The target is the ChsH2 C-terminal OB-fold domain-containing protein from Chloroflexota.

Target sequence: MTIKKIVSVDPSRFKLNEVNPDEFKLIGYTCNECDIFIFGPATNCQKCTNADVTPVDFSGDATLHSYTLIKVAPAGWIGATPYILAEAELSEGPHVLAEIIGVDFDDLSVGIPLKIAYVIHDSDKVATAVYKWQVSK

Starting binder, a 68-residue minibinder: MKLVSTLYGPDGPIFEYVMPADGVDEDDDEETLEYFKQRAKKNLSYYADIFSDDFDKSKYTIKYEFKN

This is the structural model for those sequences.
């Protein structure tokens, strides 16, 4: 019997809790000088260039900013087609691009509330957690 | 108001991109409408370049539609 390890698709942007998988977080930094938020890895503030940035966990709440129906997928795409890429604006400000699932393209509207979730992509050697957007209820 | 921009390849539509265009009227001056179209075109071109190794721009067109 082989036990597969679950890993984040990108640990610099999406943190898993190995003890409690329901406690996953999108992550980044806040600038201590100008108080903006930065999604993902940062050594300096993108606005004021100050190096005084602090790690932060994001809420996972967002709104739909823009979206694209992809009818012809790129090479290497293992999911279904068509699929929807959503640009979401986190309540903290940064934009995060990810697939949106569980909703039809024609039911989407700019501005609807979203929450972060994840799916597991299983392979022979590892299981990968990939963050996705879902419409909030 | 939203802008719906569809990239067509030789075999039909490939991408359909929806972005906000709040405050735009379809009767607005040409410069205003072109600003939004160029933003949509940039995003569609990015996806086309990333997703296709043999992208031939002469065989692709973009159709724009401003909608409520």
């Amino acid at each position: 019997m082989t036990i597969k390890k679950i890993v984040s698709v990108d640990p610099s942007r999406f943190k898993l809790n190995e003890v409690n998988p329901d406690e996953f977080k999108l992550i980044g930094y806040t600038c201590n000088e100008c108080d903006i938020f930065i999604f993902g890895p940062a050594t300096n503030c993108q606005k004021c260039t100050n190096a005084d940035v602090t790690p932060v966990d994001f809420s996972g709440d967002a709104t739909l900013h823009s979206y694209t129906l992809i009818k012809v997928a790129p090479a290497g795409w293992i999911g279904a087609t068509p699929y929807i890429l959503a640009e979401a604006e986190l309540s903290e400000g940064p934009h995060v691009l990810a697939e949106i699932i569980g909703v039809d393209f024609d039911d989407l509207s700019v501005g609807i509330p979203l929450k972060i979730a994840y799916v597991i992509h299983d392979s022979d050697k590892v299981a990968t957690a990939v963050y996705k957007w879902q419409v909030s209820k | 108001m939203k802008l719906v921009s569809t990239l067509y390849g030789p075999d039909g539509p490939i991408f359909e991109y929806v972005m906000p265009a709040d405050g735009v009227d379809e009767d607005d001056d040409e410069e205003t409408l072109e600003y939004f179209k160029q933003r949509a075109k940039k995003n569609l071109s990015y996806y086309a370049d990333i997703f296709s190794d043999d992208f031939d721009k002469s065989k692709y067109t973009i159709k724009y539609e401003f909608k409520n």

Every structure and every binding effect described here was computed, not measured, and would need experiments to confirm it.

The first mutant combined I14E/M19E/Y47R/F51M. In the starting design, I14 on the binder's second strand shared backbone hydrogen bonds with the target's K71 and packed against V72, while M19, on the same strand, only grazed S66. Y47 on the first helix covered L85, and the loop residue F51 sat against I70 and P74. Computed binding went down, so the starting design remained the best design so far. The model gave no reliable placement for this mutant, so its new contacts are unknown. Putting a charged arginine where Y47 had met the oily L85 is one plausible problem, but the four changes were not separated.

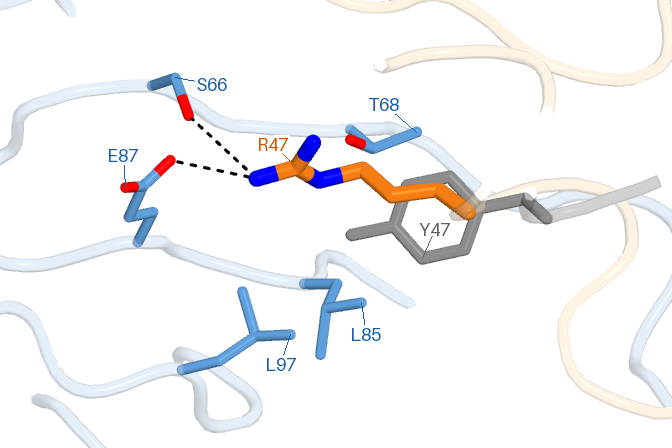
Y47R with target residues S66, T68, L85, E87 and L97; the old side chain is gray, the new one orange and the target's residues blue. Throughout, dashed lines are the polar contacts of just the one model drawn; only those that persist from model to model count as bonds in the text.

The next mutant carried I14L/F15Y/E16S/Y47I, again on the starting design. F15 had packed against I70 of the target. E16, its neighbor on the second strand, had paired through its backbone with L69 while its side chain lay against F105. I14 and Y47 had the contacts already described. This mutant scored below the best design so far in the prediction, and nothing was carried forward. Its placement was again unreliable. F15Y put a polar hydroxyl on a ring that had faced oily I70, which may have hurt, though any of the four could be responsible.

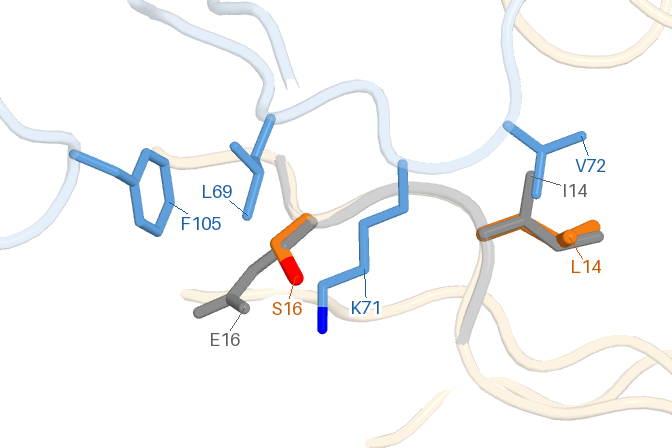
E16S and I14L with target residues L69, K71, V72 and F105.

F51H was then tested alone. F51 sits in a loop after the first helix, and its ring had touched I70 and P74. The predicted effect was close to nil, and F51 was kept. H51 still packed against P74 but no longer reached I70. Histidine is also a flat ring, though more polar, and the likely reading is that the contact with I70 contributed little.

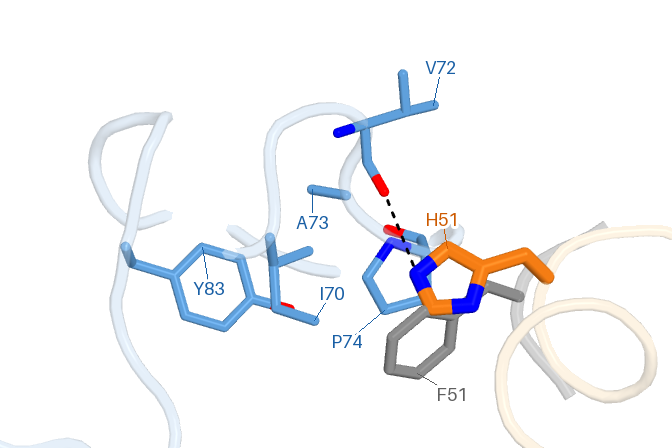
F51H with target residues I70, V72, A73, P74 and Y83.

P13I/F15M/E16P/Y17D followed. P13, in the loop just before the second strand, had rested on the target's K71. F15 had met I70, E16 had paired with L69 and touched F105, and Y17 had lain across S66 and T68. The mutant was expected to be a far weaker binder, and the best design so far stood. No dependable placement came out. Proline lacks the backbone N–H that other residues can use in strand pairing, so E16P may have disturbed the link to L69. That is only an inference, since the other three changes came with it.

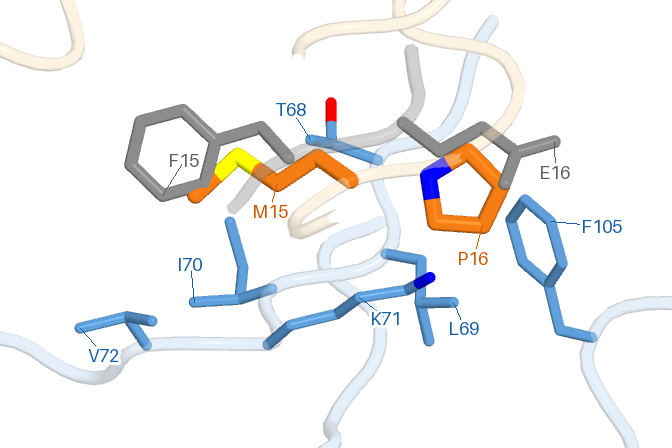
E16P and F15M, with the mutant laid onto the earlier design's pose, and target residues T68, L69, I70, K71, V72 and F105.

G23D/L33I/S52G/E65Y changed four binder residues with no steady contact to the target: G23 and S52 in loops, L33 in the first helix and E65 in the third strand. Even so, the mutant fell far behind in the prediction and was dropped. With no reliable placement and no contacts to compare, the interface offers no explanation. Such changes may act through the binder's own fold; glycine, for instance, allows backbone shapes that aspartate does not. Which change mattered is unknown.

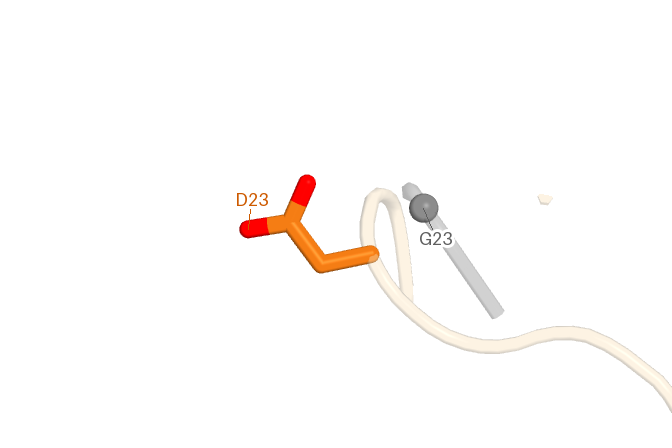
G23D, with no target residue close enough to be drawn.

F15M was next made by itself. F15, on the second strand, had packed its ring against I70. Computed binding went up, and M15 was carried forward into a new best design so far. M15 touched T68 as well as I70. Nearby, I14 gained a backbone hydrogen bond with V72, and I50 came to rest on P74. Methionine is oily like phenylalanine but more flexible, which probably let it settle more easily along this part of the target.

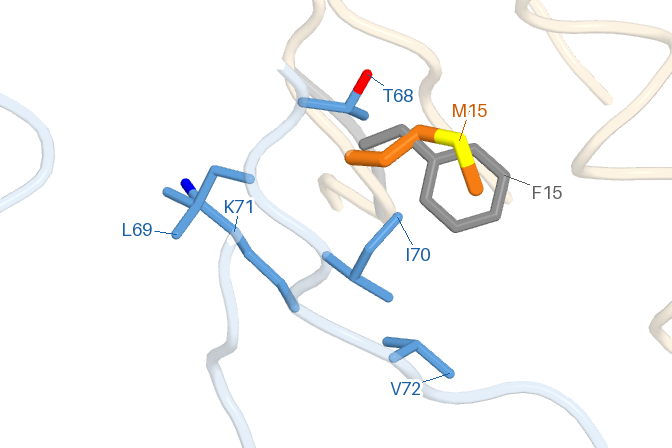
F15M with target residues T68, L69, I70, K71 and V72.

I50M tested the loop residue that now packed against P74. The prediction put it level with the best design so far, which kept I50. M50 made only slight contact with P74 and A75. Exchanging one oily side chain for another changed little, and the weakened touch on P74 carried no visible cost.

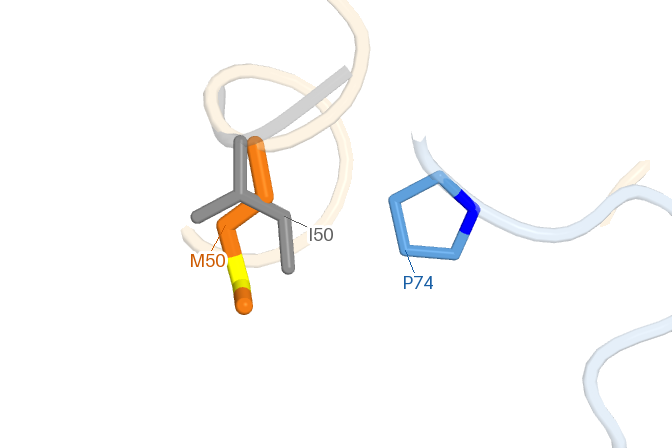
I50M with target residue P74.

I14F came next, also alone. In the best design so far, I14 shared backbone hydrogen bonds with both K71 and V72 and packed its side chain on V72. The predicted effect was strongly negative, so I14 stayed. F14 still paired with K71 and still covered V72, but the bond with V72 was gone. Around it, P13 lost K71, M15 lost T68, and Y47 moved from L85 to T68, while F51 picked up I70 and L85. The bulky, rigid ring probably forced its neighbors to rearrange.

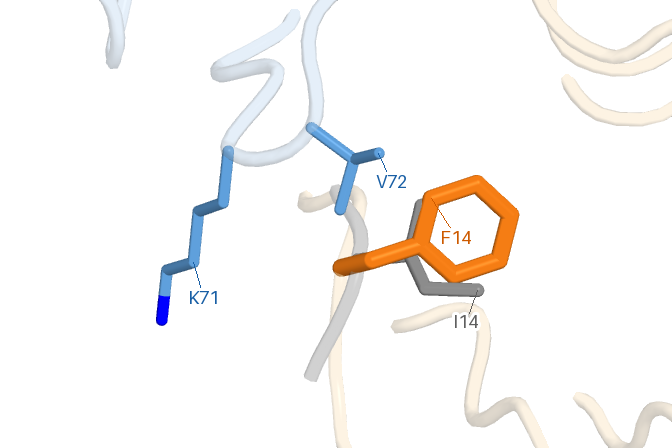
I14F with target residues K71 and V72.

I14R/E16K/I50L/F51Y revisited several contact positions together. I14 and E16 were as described, I50 packed on P74, and F51 now lay against V72, A73 and P74. The mutant came out about even in the prediction, and none of its changes was kept. R14 paired only with K71 yet still packed on V72, and K16 kept both of E16's contacts. L50 hardly met P74. Y51 turned to L85 and L97, with its backbone bonded to Y83. Y47 gained T68 and L97, S52 bonded to the backbone of V72, and P13 lost K71. Gains and losses may have offset one another.

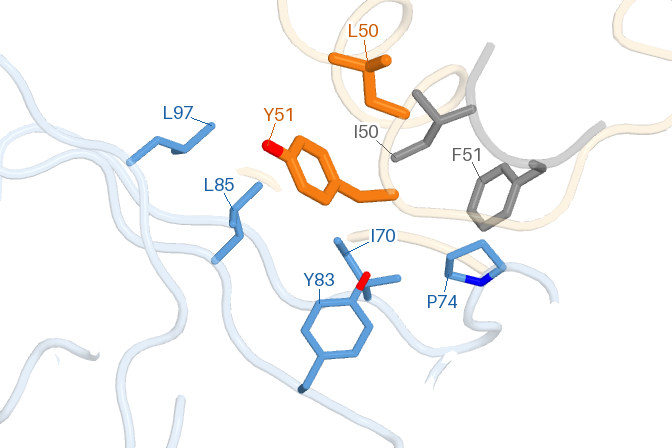
F51Y and I50L, with the old binder laid onto the new pose, and target residues I70, P74, Y83, L85 and L97.

In I14L/Y17N/D28S/Y47L, the residues replaced were I14, paired with K71 and V72; Y17, packed on S66 and T68; D28, a loop residue away from the target; and Y47, resting on L85. Computed binding held steady, and the best design so far was left as it was. L14 reproduced all of I14's contacts, as might be expected of an oily side chain of the same size. N17 swapped packing for side-chain hydrogen bonds to T68 and to the backbone of Y67. L47 met T68 instead of L85, S28 stayed clear of the target, and I50 lost P74.

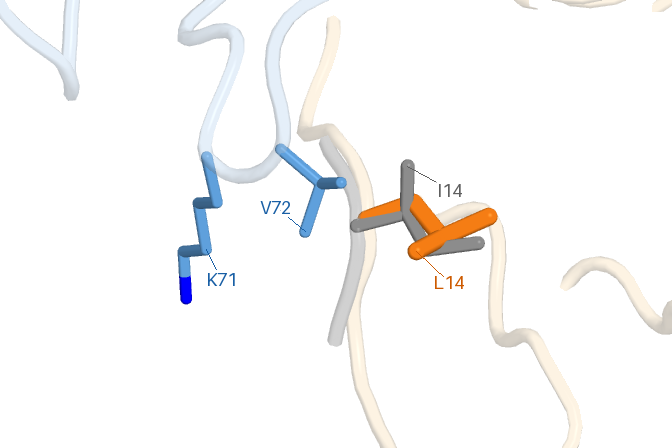
I14L with target residues K71 and V72.

P13A isolated the loop residue resting on K71. There was no meaningful predicted difference, and P13 was retained. A13 only brushed K71 and V72. Its smaller side chain offers less surface, so the original contact with K71 was probably worth little.

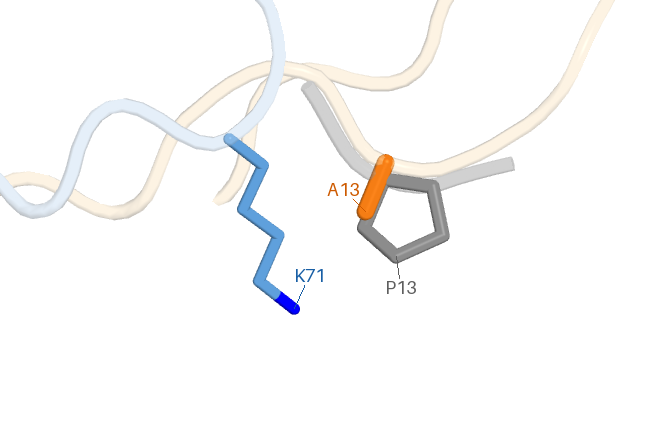
P13A with target residue K71.

P13D/I14A/M15L/E16K altered four consecutive binder residues: P13 on K71, I14 paired with K71 and V72, M15 on T68 and I70, and E16 paired with L69 and touching F105. The mutant scored far below the best design so far, and all four were rejected. D13, L15 and K16 kept the listed contacts of the residues they replaced. A14 held its bond with K71 but lost both the bond and the packing on V72. Alanine's small side chain may have left V72 poorly covered, though the combination leaves the blame unproven.

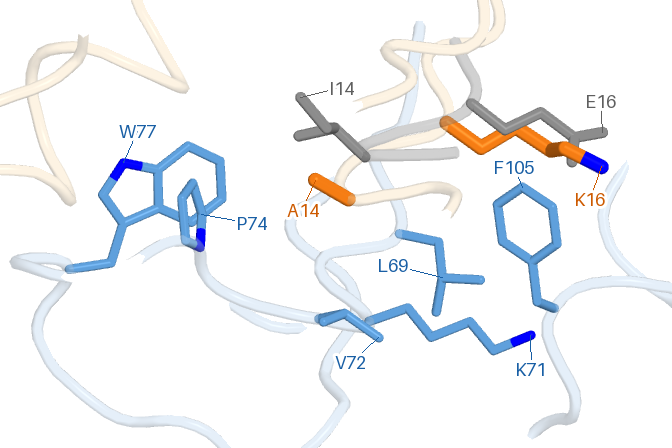
I14A and E16K with target residues L69, K71, V72, P74, W77 and F105.

E16R was tried alone. E16 paired with L69 through its backbone, and its side chain lay on F105. The mutant was expected to be a weaker binder, so E16 stayed. R16 made the same listed contacts, so these do not explain the drop. Reversing the charge is the obvious difference, but K16 had appeared in an earlier mutant that broke even, so positive charge alone is not a secure explanation.

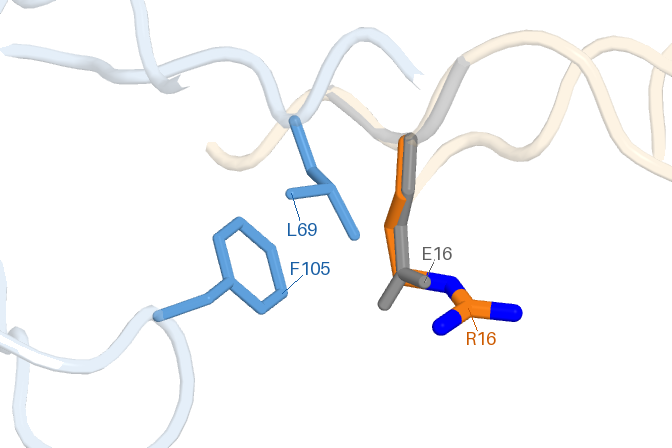
E16R with target residues L69 and F105.

Y17A/V18E/E31K/F51Y joined two second-strand changes to one on the helix and one in the loop. Y17 had packed on S66 and T68; V18 had paired with Y67 and covered Y67 and F105; E31 had touched nothing on the target; F51 had met V72, A73 and P74. The prediction placed this mutant far behind, and the best design so far was unchanged. The whole binder shifted. E18 now paired with L69 and formed a salt bridge with K71, A17 packed on I70, and Y51 kept only P74. P13, I14 and M15 lost contacts with K71, V72 and T68, respectively. Putting a charge in place of oily V18 may have favored the shift, and the new salt bridge did not make up for it.

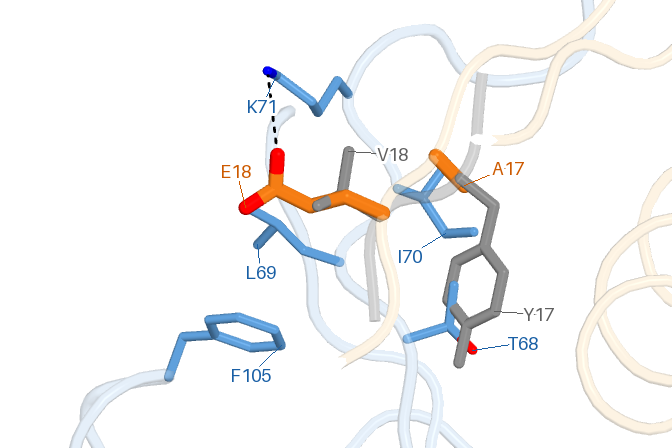
V18E and Y17A, with the old binder laid onto the new pose, and target residues T68, L69, I70, K71 and F105.

P13R/E16F/P20G/I50Q touched the K71 contact of P13, the L69 pairing and F105 contact of E16, the packing of P20 on H65 and V110 at the far end of the second strand, and the I50 contact with P74. Computed binding dropped sharply, and nothing was carried forward. The placement was not reliable enough to read new contacts. Glycine has no side chain with which to cover H65 and V110, so P20G is a reasonable suspect, but only one of four.

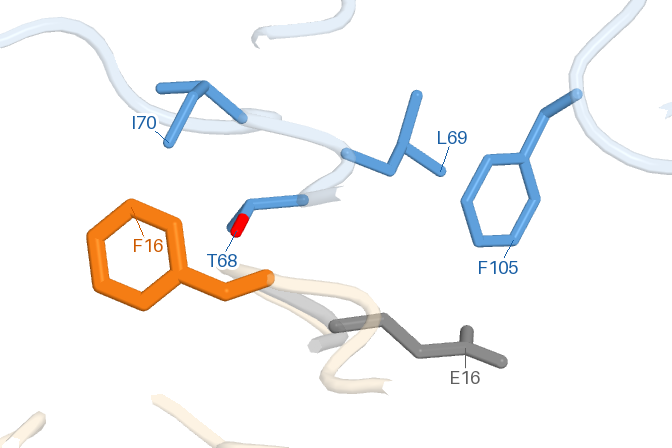
E16F, with the mutant laid onto the earlier design's pose, and target residues T68, L69, I70 and F105.

Y17H/D27N/F51M/K57E changed Y17, which packed on S66 and T68; F51, which lay on V72, A73 and P74; and two loop residues, D27 and K57, that did not touch the target. This mutant came out ahead in the prediction, and all four changes entered the new best design so far. H17 formed a side-chain hydrogen bond to T68. M51 had no steady contact, N27 and E57 remained clear of the target, and I50 lost P74, while Y47 added T68 and L97. The polar match between H17 and T68 may have helped, but the gain cannot be assigned to one change.

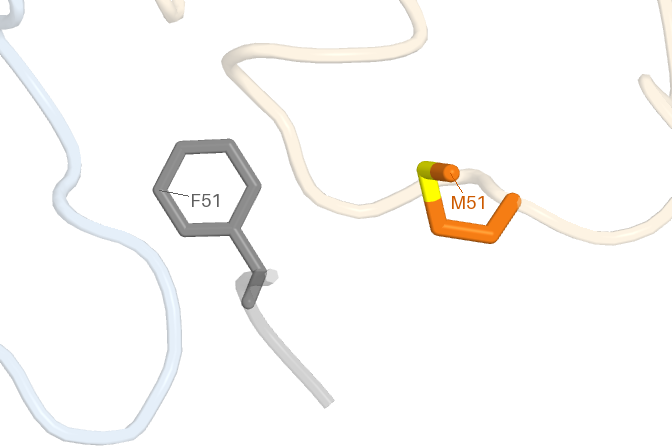
F51M, with the old binder laid onto the new pose and no target residue close enough to be drawn.

I14Y/M15F/P20V/Y47L was built on that design. I14 paired with K71 and V72, M15 packed on T68 and I70, P20 covered H65 and V110, and Y47 reached T68, L85 and L97. The mutant was predicted to bind far more weakly and was set aside. Y14 lost the bond with V72 but still packed there, and F15 kept both of M15's contacts. V20 lost H65, and L47 kept only T68. The bulky ring at position 14 is a likely contributor, in line with I14F, though the lost contacts elsewhere may matter too.

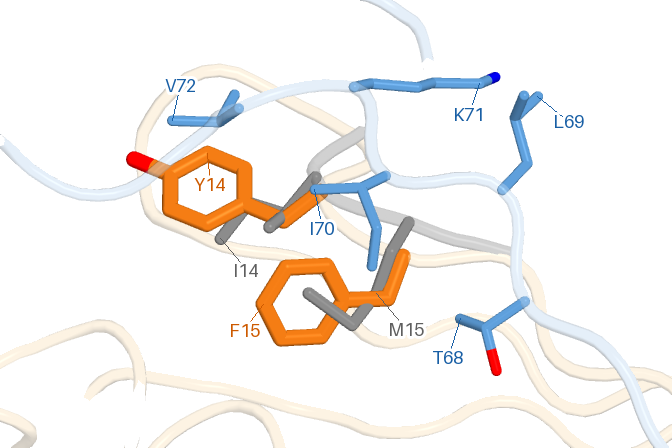
I14Y and M15F with target residues T68, L69, I70, K71 and V72.

The overall best was therefore the Y17H/D27N/F51M/K57E mutant, which also carried F15M. It was predicted to bind far more strongly than the starting design.

Final binder: MKLVSTLYGPDGPIMEHVMPADGVDENDDEETLEYFKQRAKKNLSYYADIMSDDFDESKYTIKYEFKN

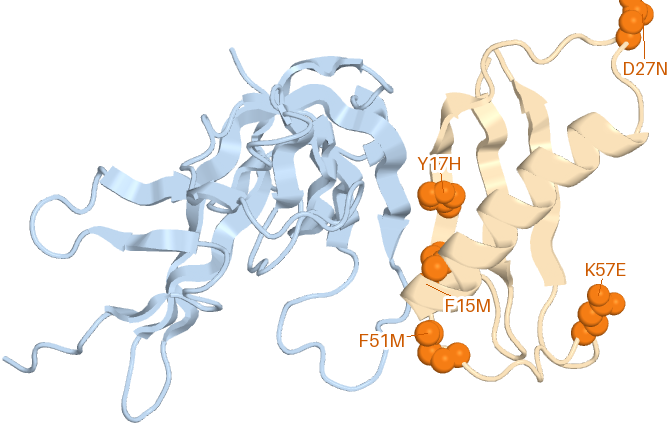
The whole final complex, with the target pale blue, the binder pale orange and the side chains that differ from the start shown as orange spheres.

For this target, the predictions favor a binder strand that pairs with the stretch from Y67 to V72, through the backbones of I14, E16 and V18. Position 14 wants a mid-sized oily side chain over V72. Isoleucine served best and leucine held level in one combination, while phenylalanine alone was strongly unfavorable. Position 15 favors flexible, oily methionine against T68 and I70. At position 17, a side chain able to hydrogen-bond with T68 looks promising: histidine came with a gain and asparagine with no loss, both in combinations. Glutamate is the safer choice at 16, since arginine alone was worse, although the contacts do not show why.

V18, P20 and Y47 are best kept for now. They cover Y67, the H65 and V110 pair, and the T68, L85 and L97 group, but their replacements were tested only in combinations, and leucine at 47 once broke even. Contacts from P13, I50 and F51 seem less critical, as single changes to alanine, methionine and histidine there made little difference; that does not make every substitution safe. The predictions advise against bulky rings at 14 and, more tentatively, against proline at 16 or a charge at 18. Residues away from the target also deserve care, because one set of changes there was costly with no contact to explain it.